# Shaping a minibinder against a death-on-curing family toxin

The site on this type II toxin-antitoxin system toxin from Planctomycetota mixes aromatic and aliphatic side chains with charged ones. A binder must cover the greasy patches without burying charges that lack a partner. Ours is a helical minibinder of 76 residues. All structures and binding effects here are computed, not measured.

Target sequence: MGIELVLWIHAESIARFGGSEGVRDAGLLASALERPKHRWALAPEPPSIGRLAAAYAFGIARNHPFTDGNKRTAFVVCFAFLARNGWRVEAEPEELYDVFLGLAEGRVDEESLERWLASRLRPHASP

Starting binder: MERLEEARERLKEHSGDPEAGFEEALDLIVVIDDVLNEGNLSEDDRERIRQALREAFEAFKKWFRMSDKAANFFEN

Co-folded model of the target and the binder:
């Protein structure tokens, strides 16, 4: 998932749902998108798909690279990454709400998010 | 751009089923990523991508609205 996609998602979500536009910290945004790649490159064995997805979500929702819309942007990027790799997350809307709110507020850490995702990953019905 | 329009049509076909729509919306985001990576986008192409994103966001919004607690997650 590239930075351009993330910028498009964020910009359009602000245009549609409101909030302050713009990237608060371009360095944090770049870091959020490089974090999963670094884990892949540095690990003695490939990290799980859930660990990579959690890294994207944490980097955006917790590190707040945008002025607003970090939580919803983090959700879309995380779940789209999983879908690209053949996985869907089986959860009720309120469960997803609670975990991403907790992530943004600091009550859910990256490892807890990874475990939450891992227990709910199901094969994505490919077209 | 053909893949984009096909993905938009699939999402439209499932607009009455929030759970199917949620998954089709994620697939549409993946196709948008592919299109952005291919490059060479005209202004008309960019407008179509913006429309596709709006359609995906509506599907996410419908899905979250299945729960009173979660109803405004995507809007906040």
């Amino acid at each position: 998932m590239g930075i351009e996609l993330v910028l498009w998602i964020h910009a359009e979500s602000i245009a549609r749902f409101g909030g302050s536009e713009g990237v608060r910290d371009a360095g944090l945004l770049a870091s959020a998108l490089e974090r999963p790649k670094h884990r892949w490159a540095l690990a003695p064995e490939p990290p799980s798909i859930g660990r990579l997805a959690a890294a994207y979500a944490f980097g955006i929702a917790r590190n707040h690279p945008f002025t607003d819309g970090n939580k919803r942007t983090a959700f879309v990027v995380c779940f789209a990454f999983l879908a690209r790799n053949g996985w869907r997350v089986e959860a009720e809307p309120e469960e997803l709400y609670d975990v991403f709110l907790g992530l943004a507020e600091g009550r859910v850490d990256e490892e807890s998010l990874e475990r939450w995702l891992a227990s709910r990953l199901r094969p994505h019905a490919s077209p | 751009m053909e893949r984009l329009e096909e993905a938009r049509e699939r999402l439209k076909e499932h607009s009455g089923d929030p759970e199917a729509g949620f998954e089709e919306a994620l697939d549409l985001i993946v196709v948008i990523d592919d299109v952005l990576n291919e490059g060479n986008l005209s202004e008309d192409d960019r407008e179509r991508i913006r429309q596709a994103l709006r359609e995906a966001f509506e599907a996410f919004k419908k899905w979250f609205r299945m729960s009173d607690k979660a109803a405004n997650f995507f809007e906040n």

Each step makes substitutions in the best design so far, and these carry forward only if predicted binding improves.

## Step 1: D27S/I49L/F60Y/M66Q

Predicted binding after D27S/I49L/F60Y/M66Q remains comparable. Ser27 keeps the hydrogen bond to the target's His124, Leu49 still meets target Trp8, and Tyr60 still covers target Phe75 and Val76. Position 66 stays peripheral. The old roles are preserved, and the starting design stands.

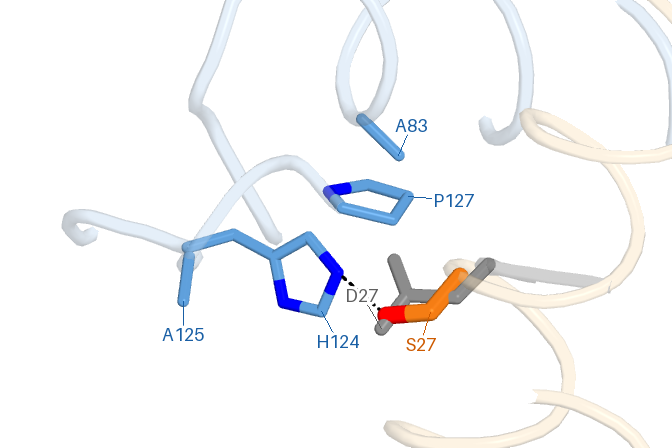
D27S near target His124 and Pro127, with the old side chain gray, the new one orange and target residues blue. The close-ups each come from a single predicted structure, whose polar contacts are dashed; the discussion ignores those that don't recur across predictions.

## Step 2: E23L/W63F

The call for E23L/W63F is that predicted binding is flat. Leu23 keeps target Arg88 but loses His124. Phe63 gives up target Glu92 while holding Pro93 and Leu96, so a smaller aromatic ring seems adequate. Neither is kept.

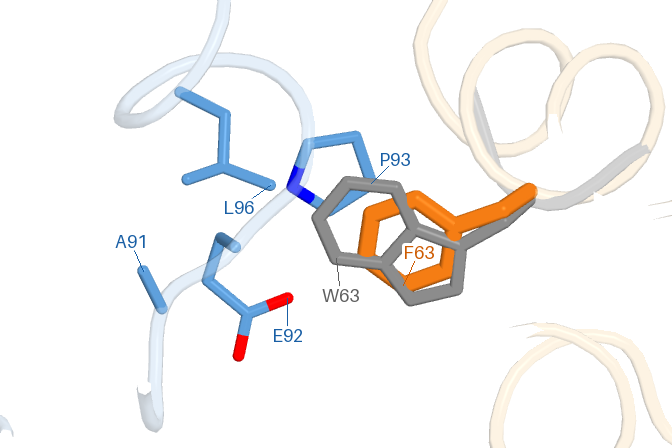
W63F beside target Glu92, Pro93 and Leu96.

## Step 3: D34A/F60I/F74D/E75I

With D34A/F60I/F74D/E75I, predicted binding moves downward. Ala34 forfeits a salt bridge to target Arg84, and Ile60 loses target Val76. Phe74 rested against the target's Phe17, Arg72, Phe75 and Val76, whereas Asp74 only grazes the first two. A carboxylate probably suits this largely greasy patch poorly. Ile75 also leaves target Phe17.

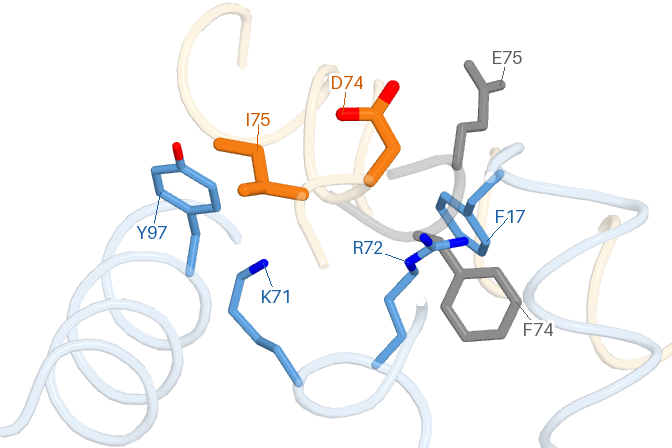
F74D/E75I near target Phe17, Lys71 and Arg72, with the old binder overlaid on the new pose.

## Step 4: F22I/L26K/D27R/W63Y

Variant F22I/L26K/D27R/W63Y gives a predicted affinity loss. Phe22 lay against target Phe75 and Phe79, but Ile22 hardly reaches Phe75, and Lys26 brings a charge beside Phe79. Both plausibly cost more than is recovered by Tyr63's new hydrogen bond to the backbone of target Ala91. Arg27 still bonds to target His124.

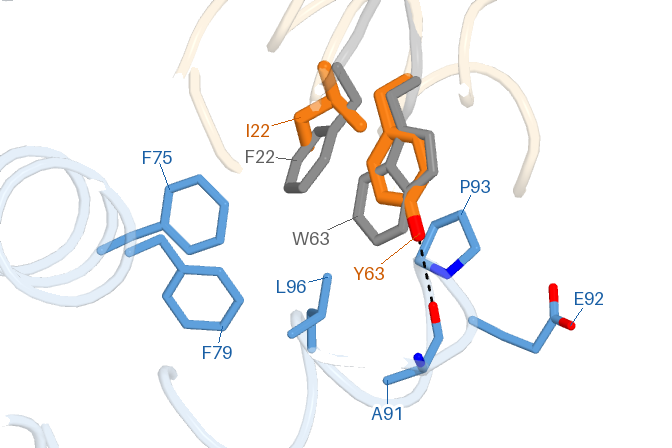
W63Y and F22I with target Phe75, Phe79, Ala91 and Pro93.

## Step 5: E58D/F74M

Modelled binding improves after E58D/F74M. The shorter Asp58 retains the salt bridge to target Arg16. Met74 loses target Val76 but keeps Phe17, Arg72 and Phe75, and adds a backbone hydrogen bond to Arg72. Its flexibility may help the binder's last helix settle, though the two effects cannot be separated. Both carry forward.

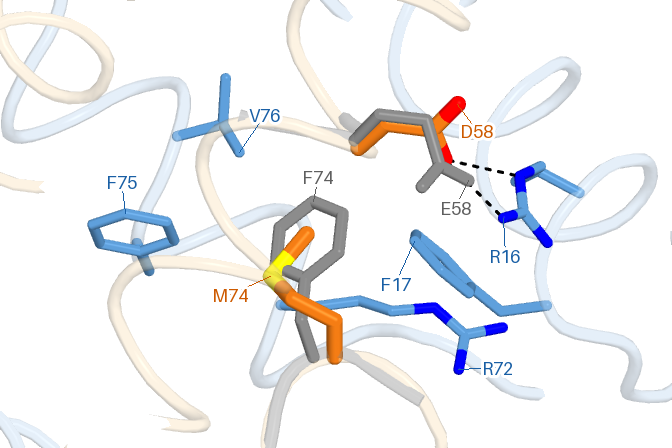
F74M and E58D with target Arg16, Phe17, Arg72 and Phe75.

## Step 6: F22L/D27Y/L36K/K69Q

For F22L/D27Y/L36K/K69Q, the prediction is that binding is down. Leu22, like isoleucine earlier, loses most of the ring's contact. Tyr27 drops the hydrogen bond to target His124, and Gln69 gives up target Tyr97 and the salt bridge to Asp98. Lys36 keeps leucine's neighbours, so the other changes look likelier causes.

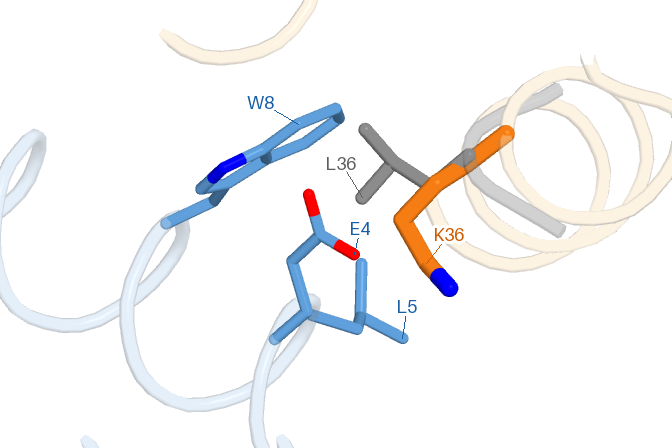
L36K beside target Glu4, Leu5 and Trp8.

## Step 7: L36N/I49Y/R54H/M74I

L36N/I49Y/R54H/M74I sends predicted binding sharply downward. Asn36 loses target Glu4 and Leu5, although it and Tyr49 still touch Trp8. His54 trades the salt bridge with target Glu12 for hydrogen bonds to Glu12 and Arg16. Ile74 retains only target Phe17, suggesting that a short, branched side chain cannot match methionine's reach.

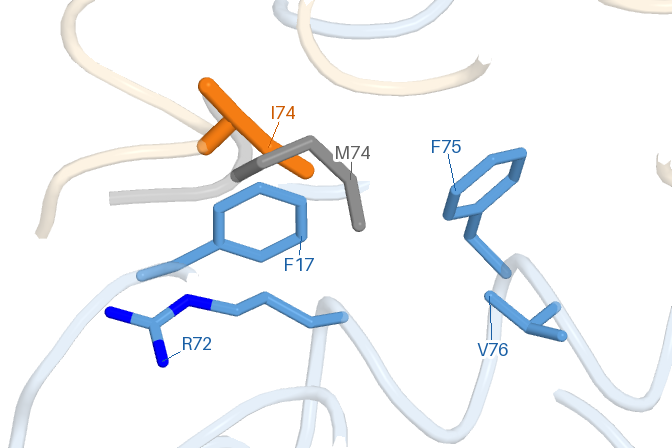
M74I among target Phe17, Arg72, Phe75 and Val76.

## Step 8: W63V/S67Y

Variant W63V/S67Y loses predicted affinity. Trp63 spanned the target's Ala91, Glu92, Pro93 and Leu96, while Val63 touches just Pro93. Tyr67 makes fuller contact with target Pro93 and Glu94 than serine did, but apparently cannot replace the missing ring.

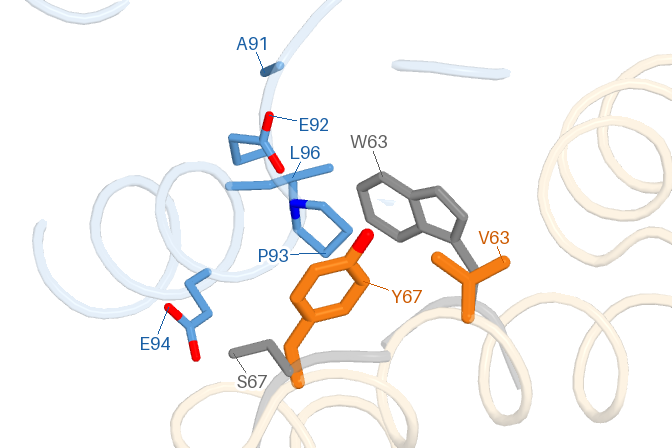
W63V/S67Y along target Ala91, Pro93, Glu94 and Leu96.

## Step 9: F57L/N76Q

Predicted binding improves after F57L/N76Q. Leu57 keeps target Glu12, Ser13 and Phe17, while the binder's Leu53 takes over Ile9. Gln76 brushes more of the target around Lys71, and the binder's Glu75 gains a backbone hydrogen bond to target Arg72. These small shifts may reflect better seating but do not clearly explain the gain. Both substitutions are kept.

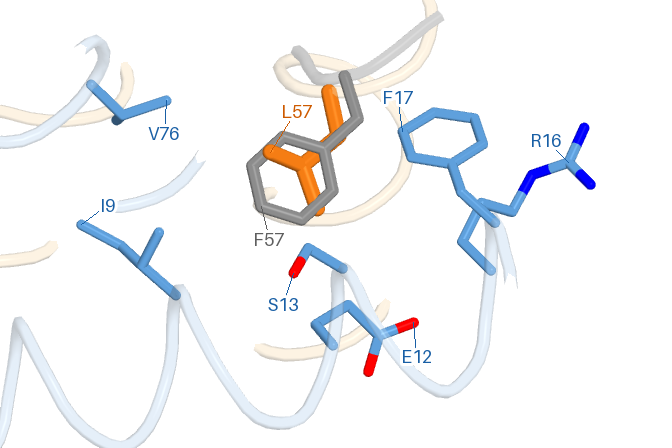
F57L beside target Ile9, Glu12, Ser13 and Phe17.

## Step 10: R46Q/D58N/K69R/F73I

The computed call for R46Q/D58N/K69R/F73I is that binding is far down. Phe73 nestled among the target's Lys71, Arg72, Phe75, Tyr97 and Phe100, but Ile73 reaches only Tyr97, probably leaving a gap. Asn58 reduces the salt bridge with target Arg16 to a hydrogen bond. Arg69 keeps target Asp98 but loses Glu94 and Tyr97, while Gln46 still meets target Trp8.

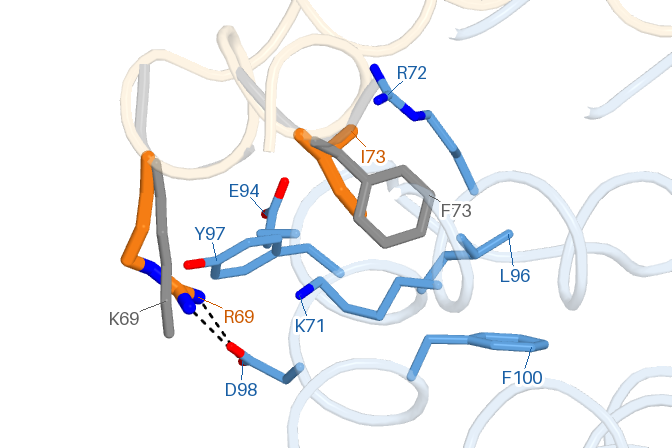
F73I/K69R with target Lys71, Tyr97, Asp98 and Phe100.

## Step 11: E24R/D27E/D34P/K61E

Under E24R/D27E/D34P/K61E, modelled binding heads downward. Glu61 gains a salt bridge to target Arg16, Glu27 keeps its bond to target His124, and Arg24 skims that histidine. However, Pro34 removes the salt bridge to target Arg84 and may distort the binder's second helix, as proline lacks a backbone NH.

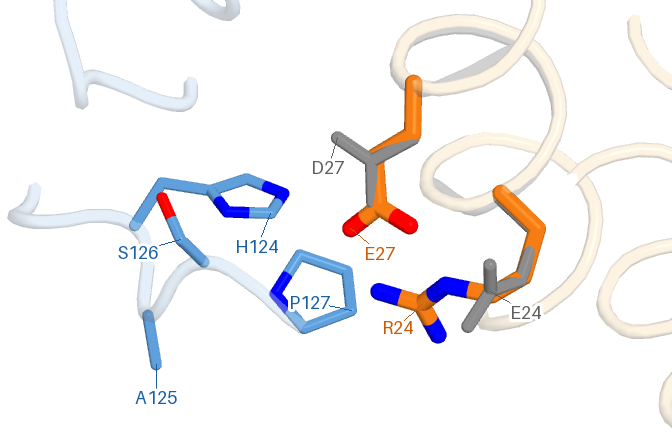
D27E/E24R near target His124 and Pro127.

## Step 12: M74F/Q76N

Variant M74F/Q76N, which restores both starting residues, shows a predicted affinity loss. Phe74 regains target Val76 and keeps the backbone bond to Arg72, but the binder's Glu75 loses its own bond to that arginine, and Asn76 brushes less surface. Methionine and glutamine are favored as a pair, although the contacts do not settle why.

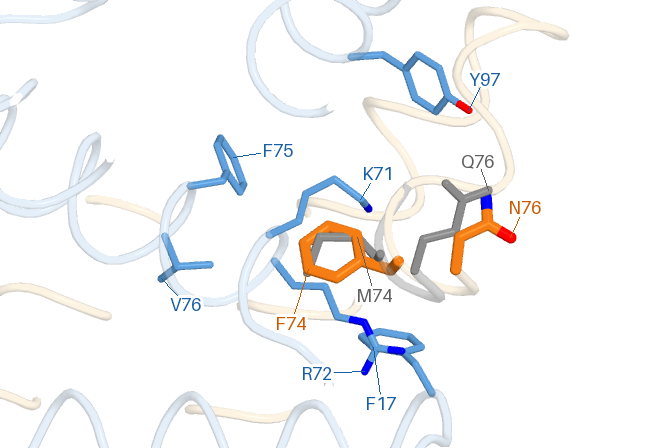
M74F/Q76N with target Phe17, Lys71, Arg72 and Val76.

## Step 13: R46F/L53Y/L57R/M66F

Predicted binding deteriorates greatly after R46F/L53Y/L57R/M66F. Arg57 abandons leucine's contacts with target Glu12, Ser13 and Phe17, and the binder's Asp58 loses its salt bridge to target Arg16. Tyr53 loses target Glu12, Phe46 scarcely meets target Trp8, and Phe66 remains peripheral. These bulkier or charged replacements seem to unseat the binder's third helix.

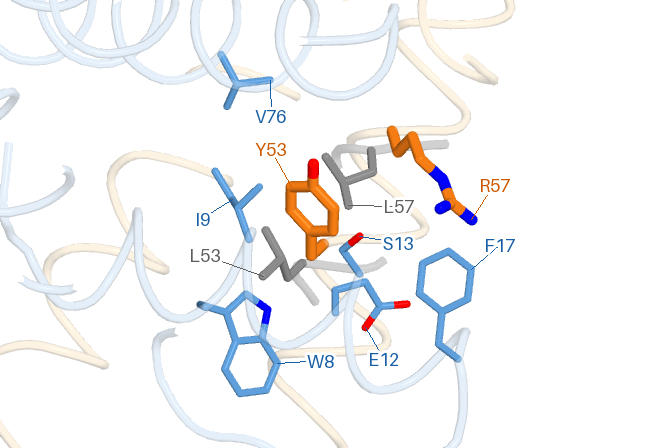
L53Y/L57R facing target Trp8, Ile9, Glu12 and Phe17.

## Step 14: E23L/D33Q/K61S/E75Y

The prediction for E23L/D33Q/K61S/E75Y is that binding is up. Gln33 replaces the salt bridge to target Arg84 with a hydrogen bond and packing, and Leu23 adds target His124. Ser61 stays against target Phe17, where Tyr75 joins it, and the binder's Gln76 now hydrogen bonds to target Lys71 and Arg72. Neutral side chains may be easier to bury here, but none earns individual credit. All carry forward.

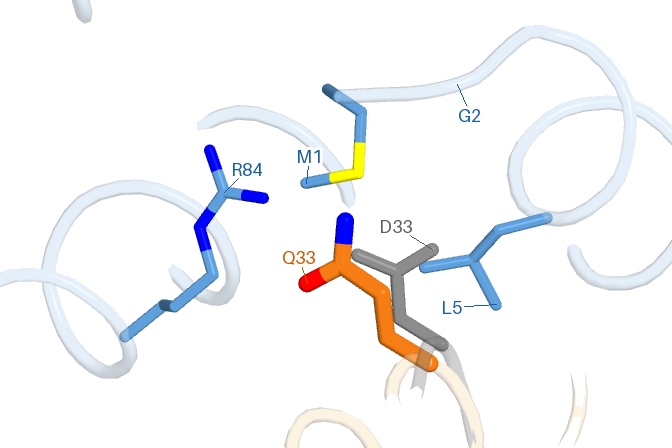
D33Q near target Met1, Leu5 and Arg84.

## Step 15: F73Q/Q76M

F73Q/Q76M turns predicted binding steeply downward. Gln73, like isoleucine before it, keeps only target Tyr97. Met76 loses the hydrogen bonds to target Lys71 and Arg72, and the binder's Met74 slips away from target Phe17. The binder's tail appears to lose its anchoring.

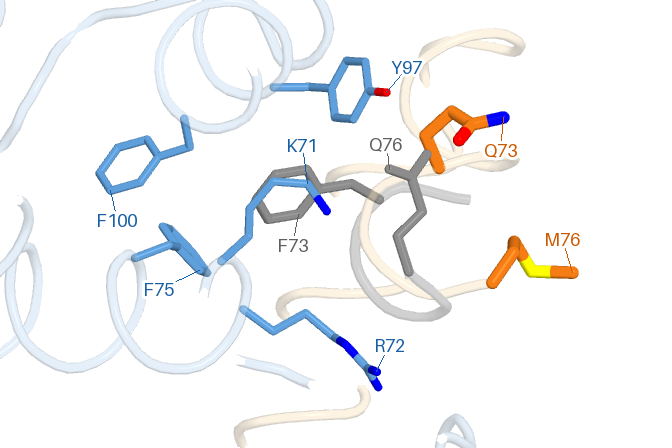
F73Q/Q76M with target Lys71, Arg72, Tyr97 and Phe100.

## Step 16: F60P/F64I

Variant F60P/F64I yields a large predicted affinity loss. Pro60 loses target Val76, and Ile64 loses target Pro93 and Leu96, leaving both touching only Phe75. Removing the rings probably hollows out the interface, and proline may also bend the helix.

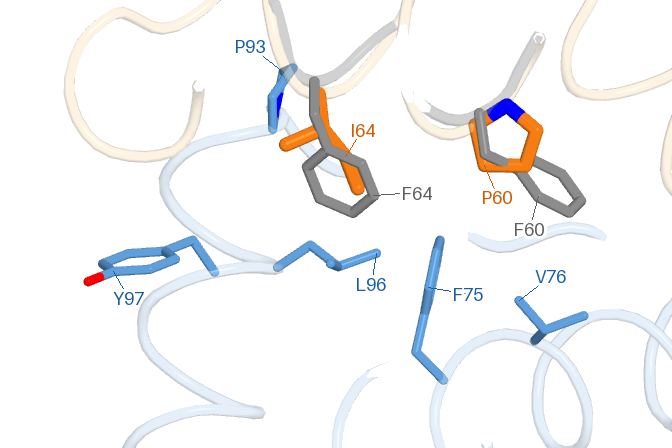
F64I/F60P against target Phe75, Val76, Pro93 and Leu96.

## The resulting design

The best design comes from step 14 and carries E23L/D33Q/F57L/E58D/K61S/F74M/E75Y/N76Q. It is predicted to bind far better than the start, with a confidently modelled interface.

Final binder: MERLEEARERLKEHSGDPEAGFLEALDLIVVIQDVLNEGNLSEDDRERIRQALREALDAFSKWFRMSDKAANFMYQ

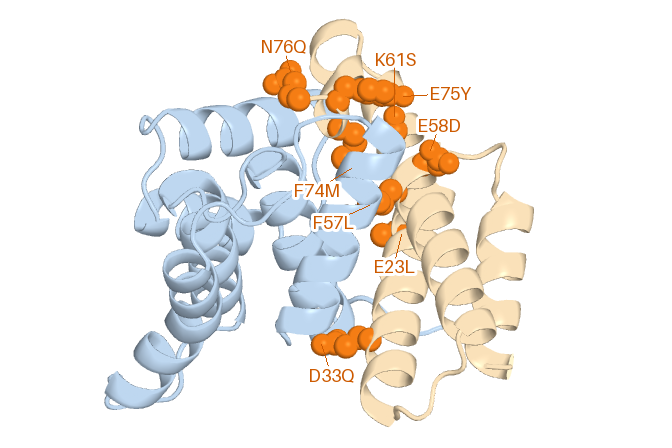
The final complex, with the target pale blue, the binder pale orange and side chains that differ from the start as orange spheres.

## What this target wants

Because substitutions came in groups, preferences at single positions are inferences. The predictions favor aromatic rings at binder positions 22, 60, 64 and 73 around the target's Phe75, and another at 63 over target Pro93 and Leu96. Along the target's first helix, they favor leucines at binder positions 36, 53 and 57. At the binder's tail, flexible Met74, aromatic Tyr75 and polar Gln76 suit the target's Phe17, Lys71 and Arg72.

The favored design also pairs charges: binder Arg54 with target Glu12, binder Asp58 with target Arg16, and binder Lys69 with target Asp98. Binder Asp27 and Gln33 supply hydrogen bonds to target His124 and Arg84, respectively.

The predictions argue against shrinking the central rings to non-aromatic side chains, placing charges on greasy patches, putting proline in the contact helices, and removing a salt bridge with nothing to replace it.